A tryptophan on a β-strand marked the binding site on this target, an invasion associated locus B family protein from Alphaproteobacteria. A helical minibinder of 72 residues was modelled against it and the surrounding strands and loops. The structures and binding effects described here may be plausible, but all were computed and none was measured.

Target sequence: MNFLKRFFLTIILNGLLMGLFTETGQALDPKMIDQKRKWAAYTFKNKDGRVCYIASAPTKERGKYKQRGQPYALVTNRPSLNVKGEVNFIAGYSFKKKSKVKVTIGKKIFNLVTSGNGAWTSDSSTDAQLVKAMIRGNRMVVVGFSSRGTKTTDTYSLAGFTAMKKRIDKECKK

Starting binder sequence: MGKELLKEFKKASKPNTLKFITGKSLEELYQVAKELQKERGEAEEFVEKYKELKAENKLEEAYRLIIKVFAQ

In silico complex, binder last:
């Protein structure tokens, strides 16, 4: 009786091992690892190693436009490159050439450089200052100009930001 | 290799520039930035500075140099 079970178990394990060696092609897709209030945390691996980021959508969008993709705020850690707390904004449109994105948190103001549909800070020191302001603040207002000259004003909640920033700092510390 | 990656970047930048940037290695992002700078006539200066930073193991600064190219 147990002898037959051991044979069947061996056959099943060999089939499972073949399935386990079959690549799924999903290694690069981000996986959500946590969420709190308005912020969600994700991780994945690329050729350089693990990447972690947190993302949020605006709670309020203002501006007159006919078509707009989904805007996002993101903060990314790339530990293999010693990058921690890189802040990005996606506008859902192409930015006006050479325009700046103005980010306001309480009394603090940051001006970001733009290219295509993305906005970045100028350096890691500015990223750190912006992340510190996001930890301390409640709301973040992001103003940008589309390539057609349309002004947009997006309001983000910072509720859950600190918890999710800590979550990716822990995940990407490994 | 760089020209194919640049075409991919340009396609991705319309719908999801973030997924492209977060999903690529430093080497892949460098190749895209190099092709962008070739189109601008500024590749030699960029390549020299990137190689200097890499040789000094200043990986974050090398990455930030690439991001500045994307933001031009």

In the starting model, binder I21 in helix 2 and I67 in helix 5 both lay against that tryptophan, W120. Each variant was built on the best design so far and compared with it.

The replacement L26→Y, in helix 3, was predicted to bind worse. The leucine had rested on target L81 while its backbone hydrogen-bonded to target D48. With tyrosine, the binder could not be placed reliably, which suggested that a larger ring with a polar tip fitted this spot poorly.

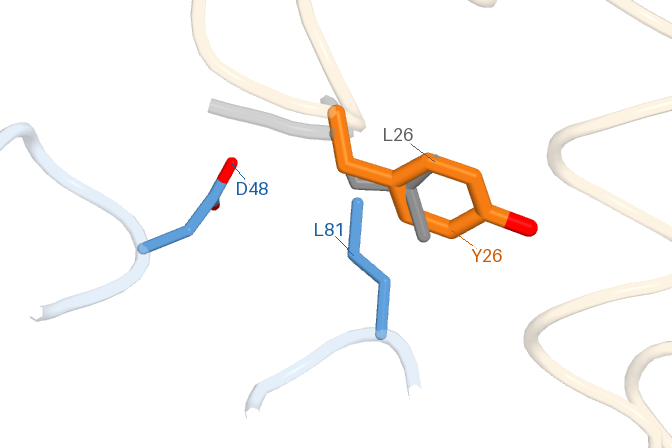
L26→Y beside target D48 and L81, with the old side chain in gray, the new one in orange and target residues in blue. Only one of the repeated predictions is pictured each time, with dashes for its possible hydrogen bonds; the text counts only contacts that most of the models share.

The calculation strongly disfavored K24→Y + R64→L + F70→T. Binder K24, in a loop, had made a backbone hydrogen bond to target N46. In helix 5, R64 had touched target S124 and formed a salt bridge with target D127, and the backbone of F70 had bonded to target S115. The variant had no dependable binding mode. Leucine cannot form that salt bridge, but the loss could not be assigned to any one replacement.

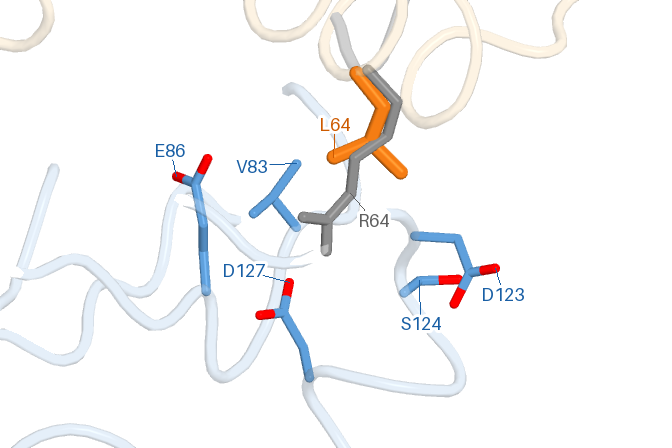
R64→L, laid onto the earlier design's pose, with target V83, E86, D123, S124 and D127.

G23→S, in helix 2, left predicted binding about the same and was not kept. The glycine had only grazed target F44 and N46, and the serine brushed target L28 and N46 just as lightly. A small side chain seemed tolerable here, although binder K14 lost its backbone hydrogen bond to target N117.

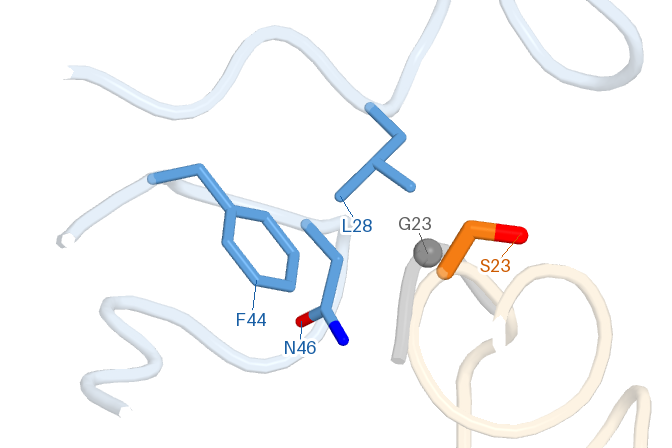
G23→S with target L28, F44 and N46.

Q72→L made no appreciable difference to the calculation and was set aside. Neither residue held a lasting contact with the target from the binder's C-terminus, so the added hydrophobic surface apparently had nothing to cover.

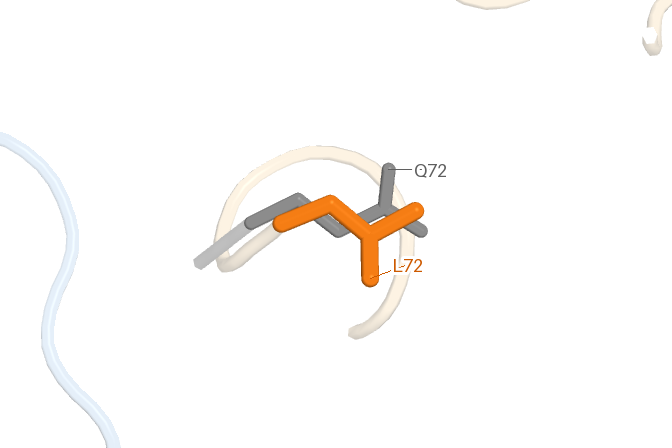
Q72→L, with no target residue near enough to draw.

The variant S13→T + L59→W + I67→H was predicted to bind worse. Binder S13, in helix 1, had skimmed target N117, while L59 and I67, in helix 5, had packed against target L81 and W120 respectively. The new complex was too uncertain to read contacts from. Extra bulk at 59 or a polar ring at 67 could have disturbed the hydrophobic packing, but neither was tested alone.

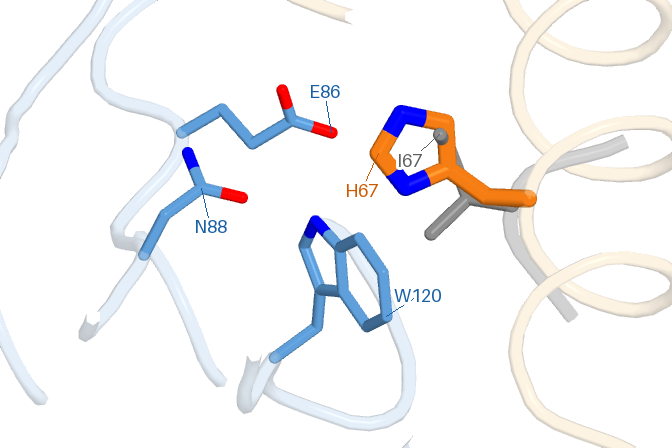
I67→H with target E86, N88 and W120.

E60→I, in helix 5, was disfavored by the calculation. The glutamate had lain along target N82 and V83 and shared a backbone-to-backbone hydrogen bond with target L81. Isoleucine lost that bond and made only glancing contact with these residues, although binder T22 gained a backbone bond to target R78. A side chain branched at the β-carbon may have kept the two backbones apart.

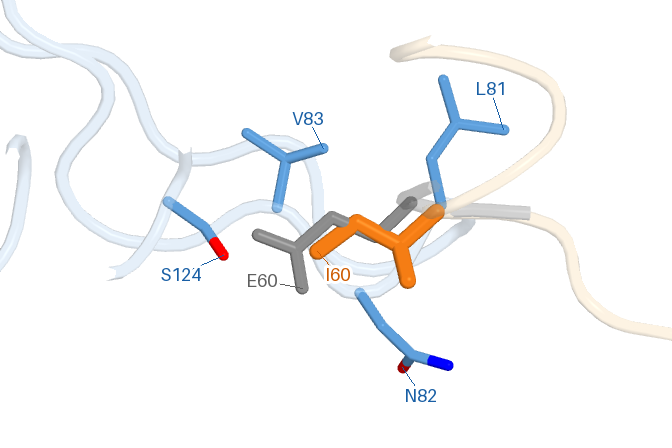
E60→I with target L81, N82, V83 and S124.

With R64→P, predicted binding was far worse. The arginine had contacted target S124 and paired with target D127, whereas the proline variant found no reliable position on the target. Proline removes both the positive charge and the backbone NH that a helix relies on, so it probably distorted helix 5 as well as breaking the salt bridge.

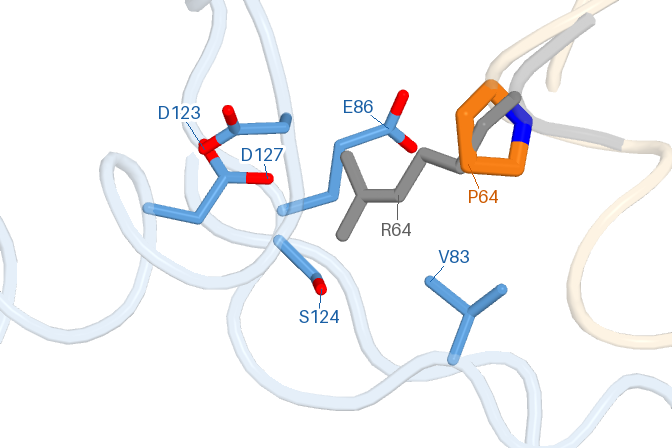
R64→P, overlaid on the earlier design's pose, with target V83, E86, D123, S124 and D127.

The calculation disfavored L18→K, in helix 2. The leucine had covered target L74 and I90, a hydrophobic patch on the strands, and no trustworthy pose emerged with lysine. The likely cost was burying a charge against side chains that could not compensate for it.

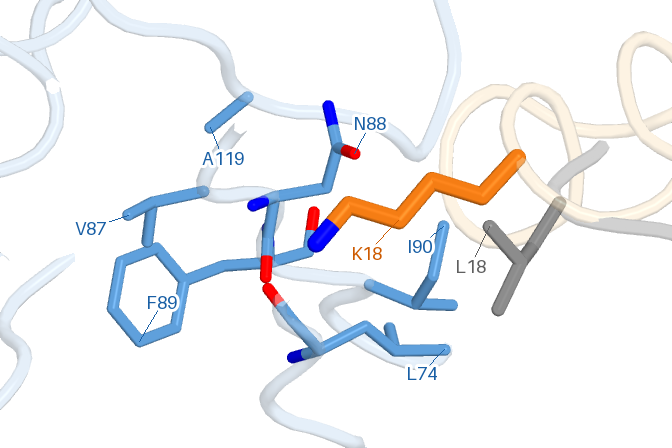
L18→K, laid onto the earlier design's pose, with target L74, V87, N88, F89, I90 and A119.

E60→Q was predicted to bind about equally well and was not adopted. Glutamine preserved the backbone bond to target L81 and the packing on target N82 and V83, and added a hydrogen bond to the N82 backbone. Elsewhere, bonds to target R78 and T121 appeared while others to target N117 and N46 disappeared. Taken with the isoleucine result, this implied that a long polar side chain without β-branching mattered more than the charge.

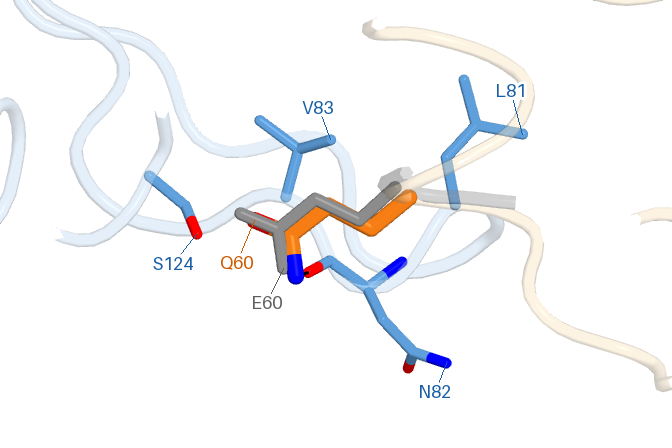
E60→Q with target L81, N82, V83 and S124.

The calculation was indifferent to L59→I, so leucine stayed. Both isomers leaned on target L81 from helix 5, and that contact appeared to accept either aliphatic shape.

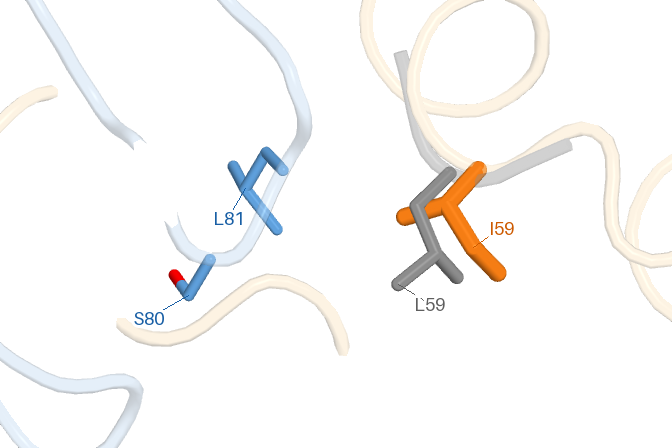
L59→I with target S80 and L81.

K24→T had little effect on predicted binding. Threonine gave up the lysine's backbone hydrogen bond to target N46 and scarcely reached that residue. Binder T22 switched its backbone bond from target N46 to R78, and binder K14 and T17 lost their bonds to target N117. The contacts did not explain why these losses cost so little. The starting sequence remained the best design so far.

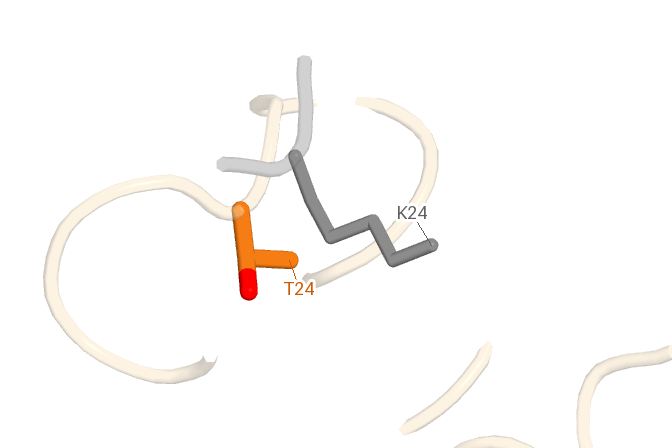
K24→T, with no target residue close enough to be shown.

P15→E, at the end of helix 1, was predicted to bind better and was carried forward. The proline had made no steady contact, whereas the glutamate hydrogen-bonded through its backbone to target N117. Binder K14 lost its own bond to that residue, and binder N16 gained one to target Y72. Since the glutamate's bond used the main chain, the benefit may have come more from lifting proline's backbone constraints than from adding a charge.

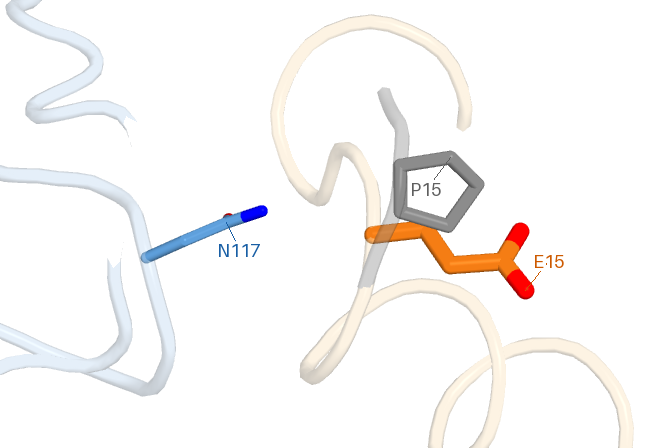
P15→E with target N117.

N16→E, in the adjoining loop, was disfavored by the calculation. The asparagine's hydrogen bond to target Y72 was lost, and the new carboxylate sat close to target E23, where the like charges probably repelled each other. Contacts along helix 2 also shifted, with binder T17 losing a hydrogen bond to target N117. Asparagine was retained.

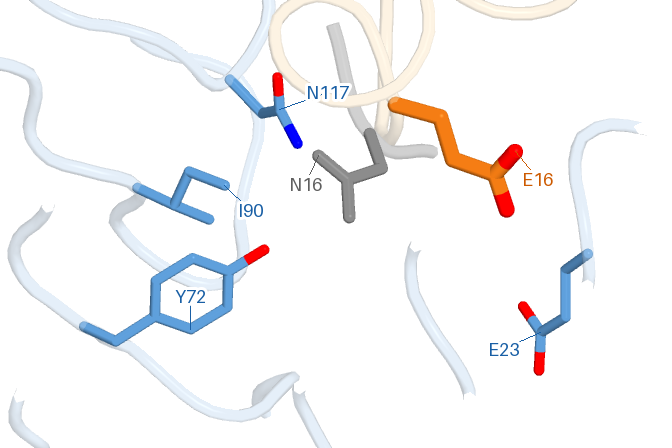
N16→E with target E23, Y72, I90 and N117.

The calculation strongly favored I67→L, which joined P15→E in the best design so far. Both isomers packed against target W120, but with leucine in place, binder F70 reached the tryptophan too. Moving the branch one carbon away from the backbone may have let helix 5 settle more snugly over the indole ring, and leucine's greater preference for helices could also have helped.

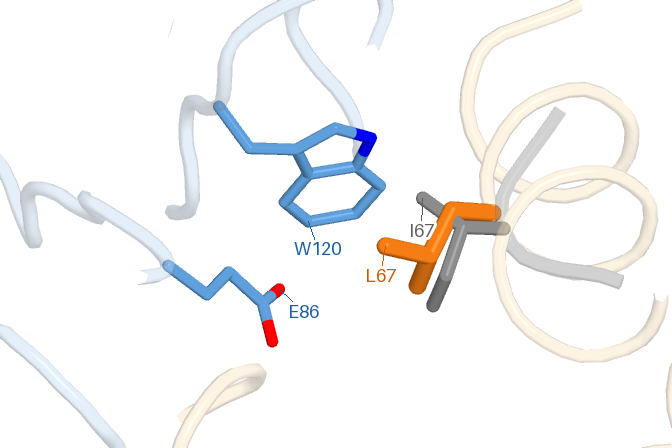
I67→L with target E86 and W120.

L26→V was predicted to bind far worse and was dropped. Valine kept both the backbone bond to target D48 and the contact with target L81, and binder T22 and Y63 even gained contacts, so the contacts did not account for the result. With the larger tyrosine and the shorter valine both disfavored, this position seemed to depend on leucine's particular shape, or on its support of helix 3.

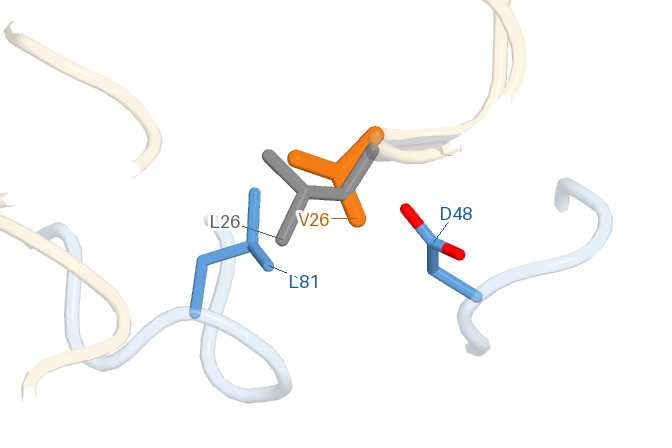
L26→V with target D48 and L81.

S13→K + T17→I + L18→I was favored by the calculation, and all three replacements were kept. Lysine at 13 maintained the backbone-to-backbone bond with target N117 that serine had by then formed, and added packing against target G116. Isoleucine at 17 lost threonine's side-chain bond to target N117 but kept the backbone bond, and it packed on target S115 and N117 as well as W120. At 18, isoleucine still covered target L74, N88, I90 and W120, though no longer F89. Binder K14 also regained its backbone bond to target N117, and binder N16 came to rest on target I90. Broader packing around this target loop may have outweighed the losses, but no single replacement could be credited.

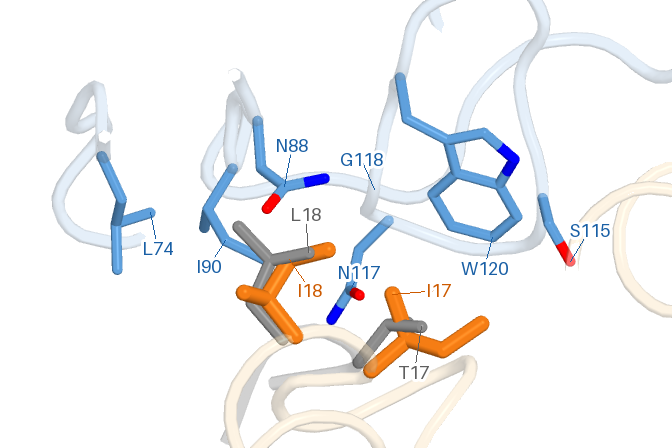
L18→I + T17→I with target L74, N88, I90, S115, N117, G118 and W120.

The best design overall carried S13→K + P15→E + T17→I + L18→I + I67→L. It was predicted to bind far better than the start, and its interface was modelled with confidence.

Final binder sequence: MGKELLKEFKKAKKENIIKFITGKSLEELYQVAKELQKERGEAEEFVEKYKELKAENKLEEAYRLILKVFAQ

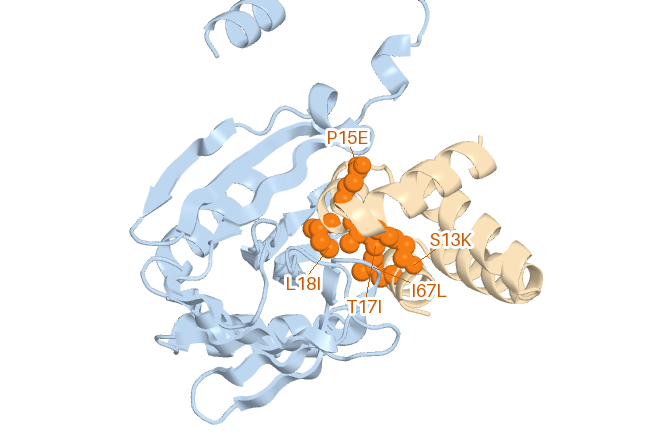
The whole final complex, with the target in pale blue, the binder in pale orange and the side chains that differ from the start as orange spheres.

Taken together, the predictions favored a binder that surrounded target W120 with nonpolar side chains, here I17, I18, I21, L67, F70 and A71, with leucine much preferred to isoleucine at 67. Binder position 18 suited an aliphatic residue over target L74 and I90. Around target L81, the favored arrangement was leucine at binder position 26, leucine or isoleucine at 59, and glutamate or glutamine at 60. Polar contacts bordered these patches in the best model: the backbone of binder residues 13, 14, 15 and 17 bonded to target N117, binder N16 and Y63 bonded to target Y72 and E86, and binder E28 and R64 formed salt bridges with target K47 and D127, respectively.

The binder residues that the predictions argued against were proline at 15 or 64, lysine on the hydrophobic patch at 18, glutamate at 16 near target E23, isoleucine at 60, and tyrosine or valine in place of the leucine at 26.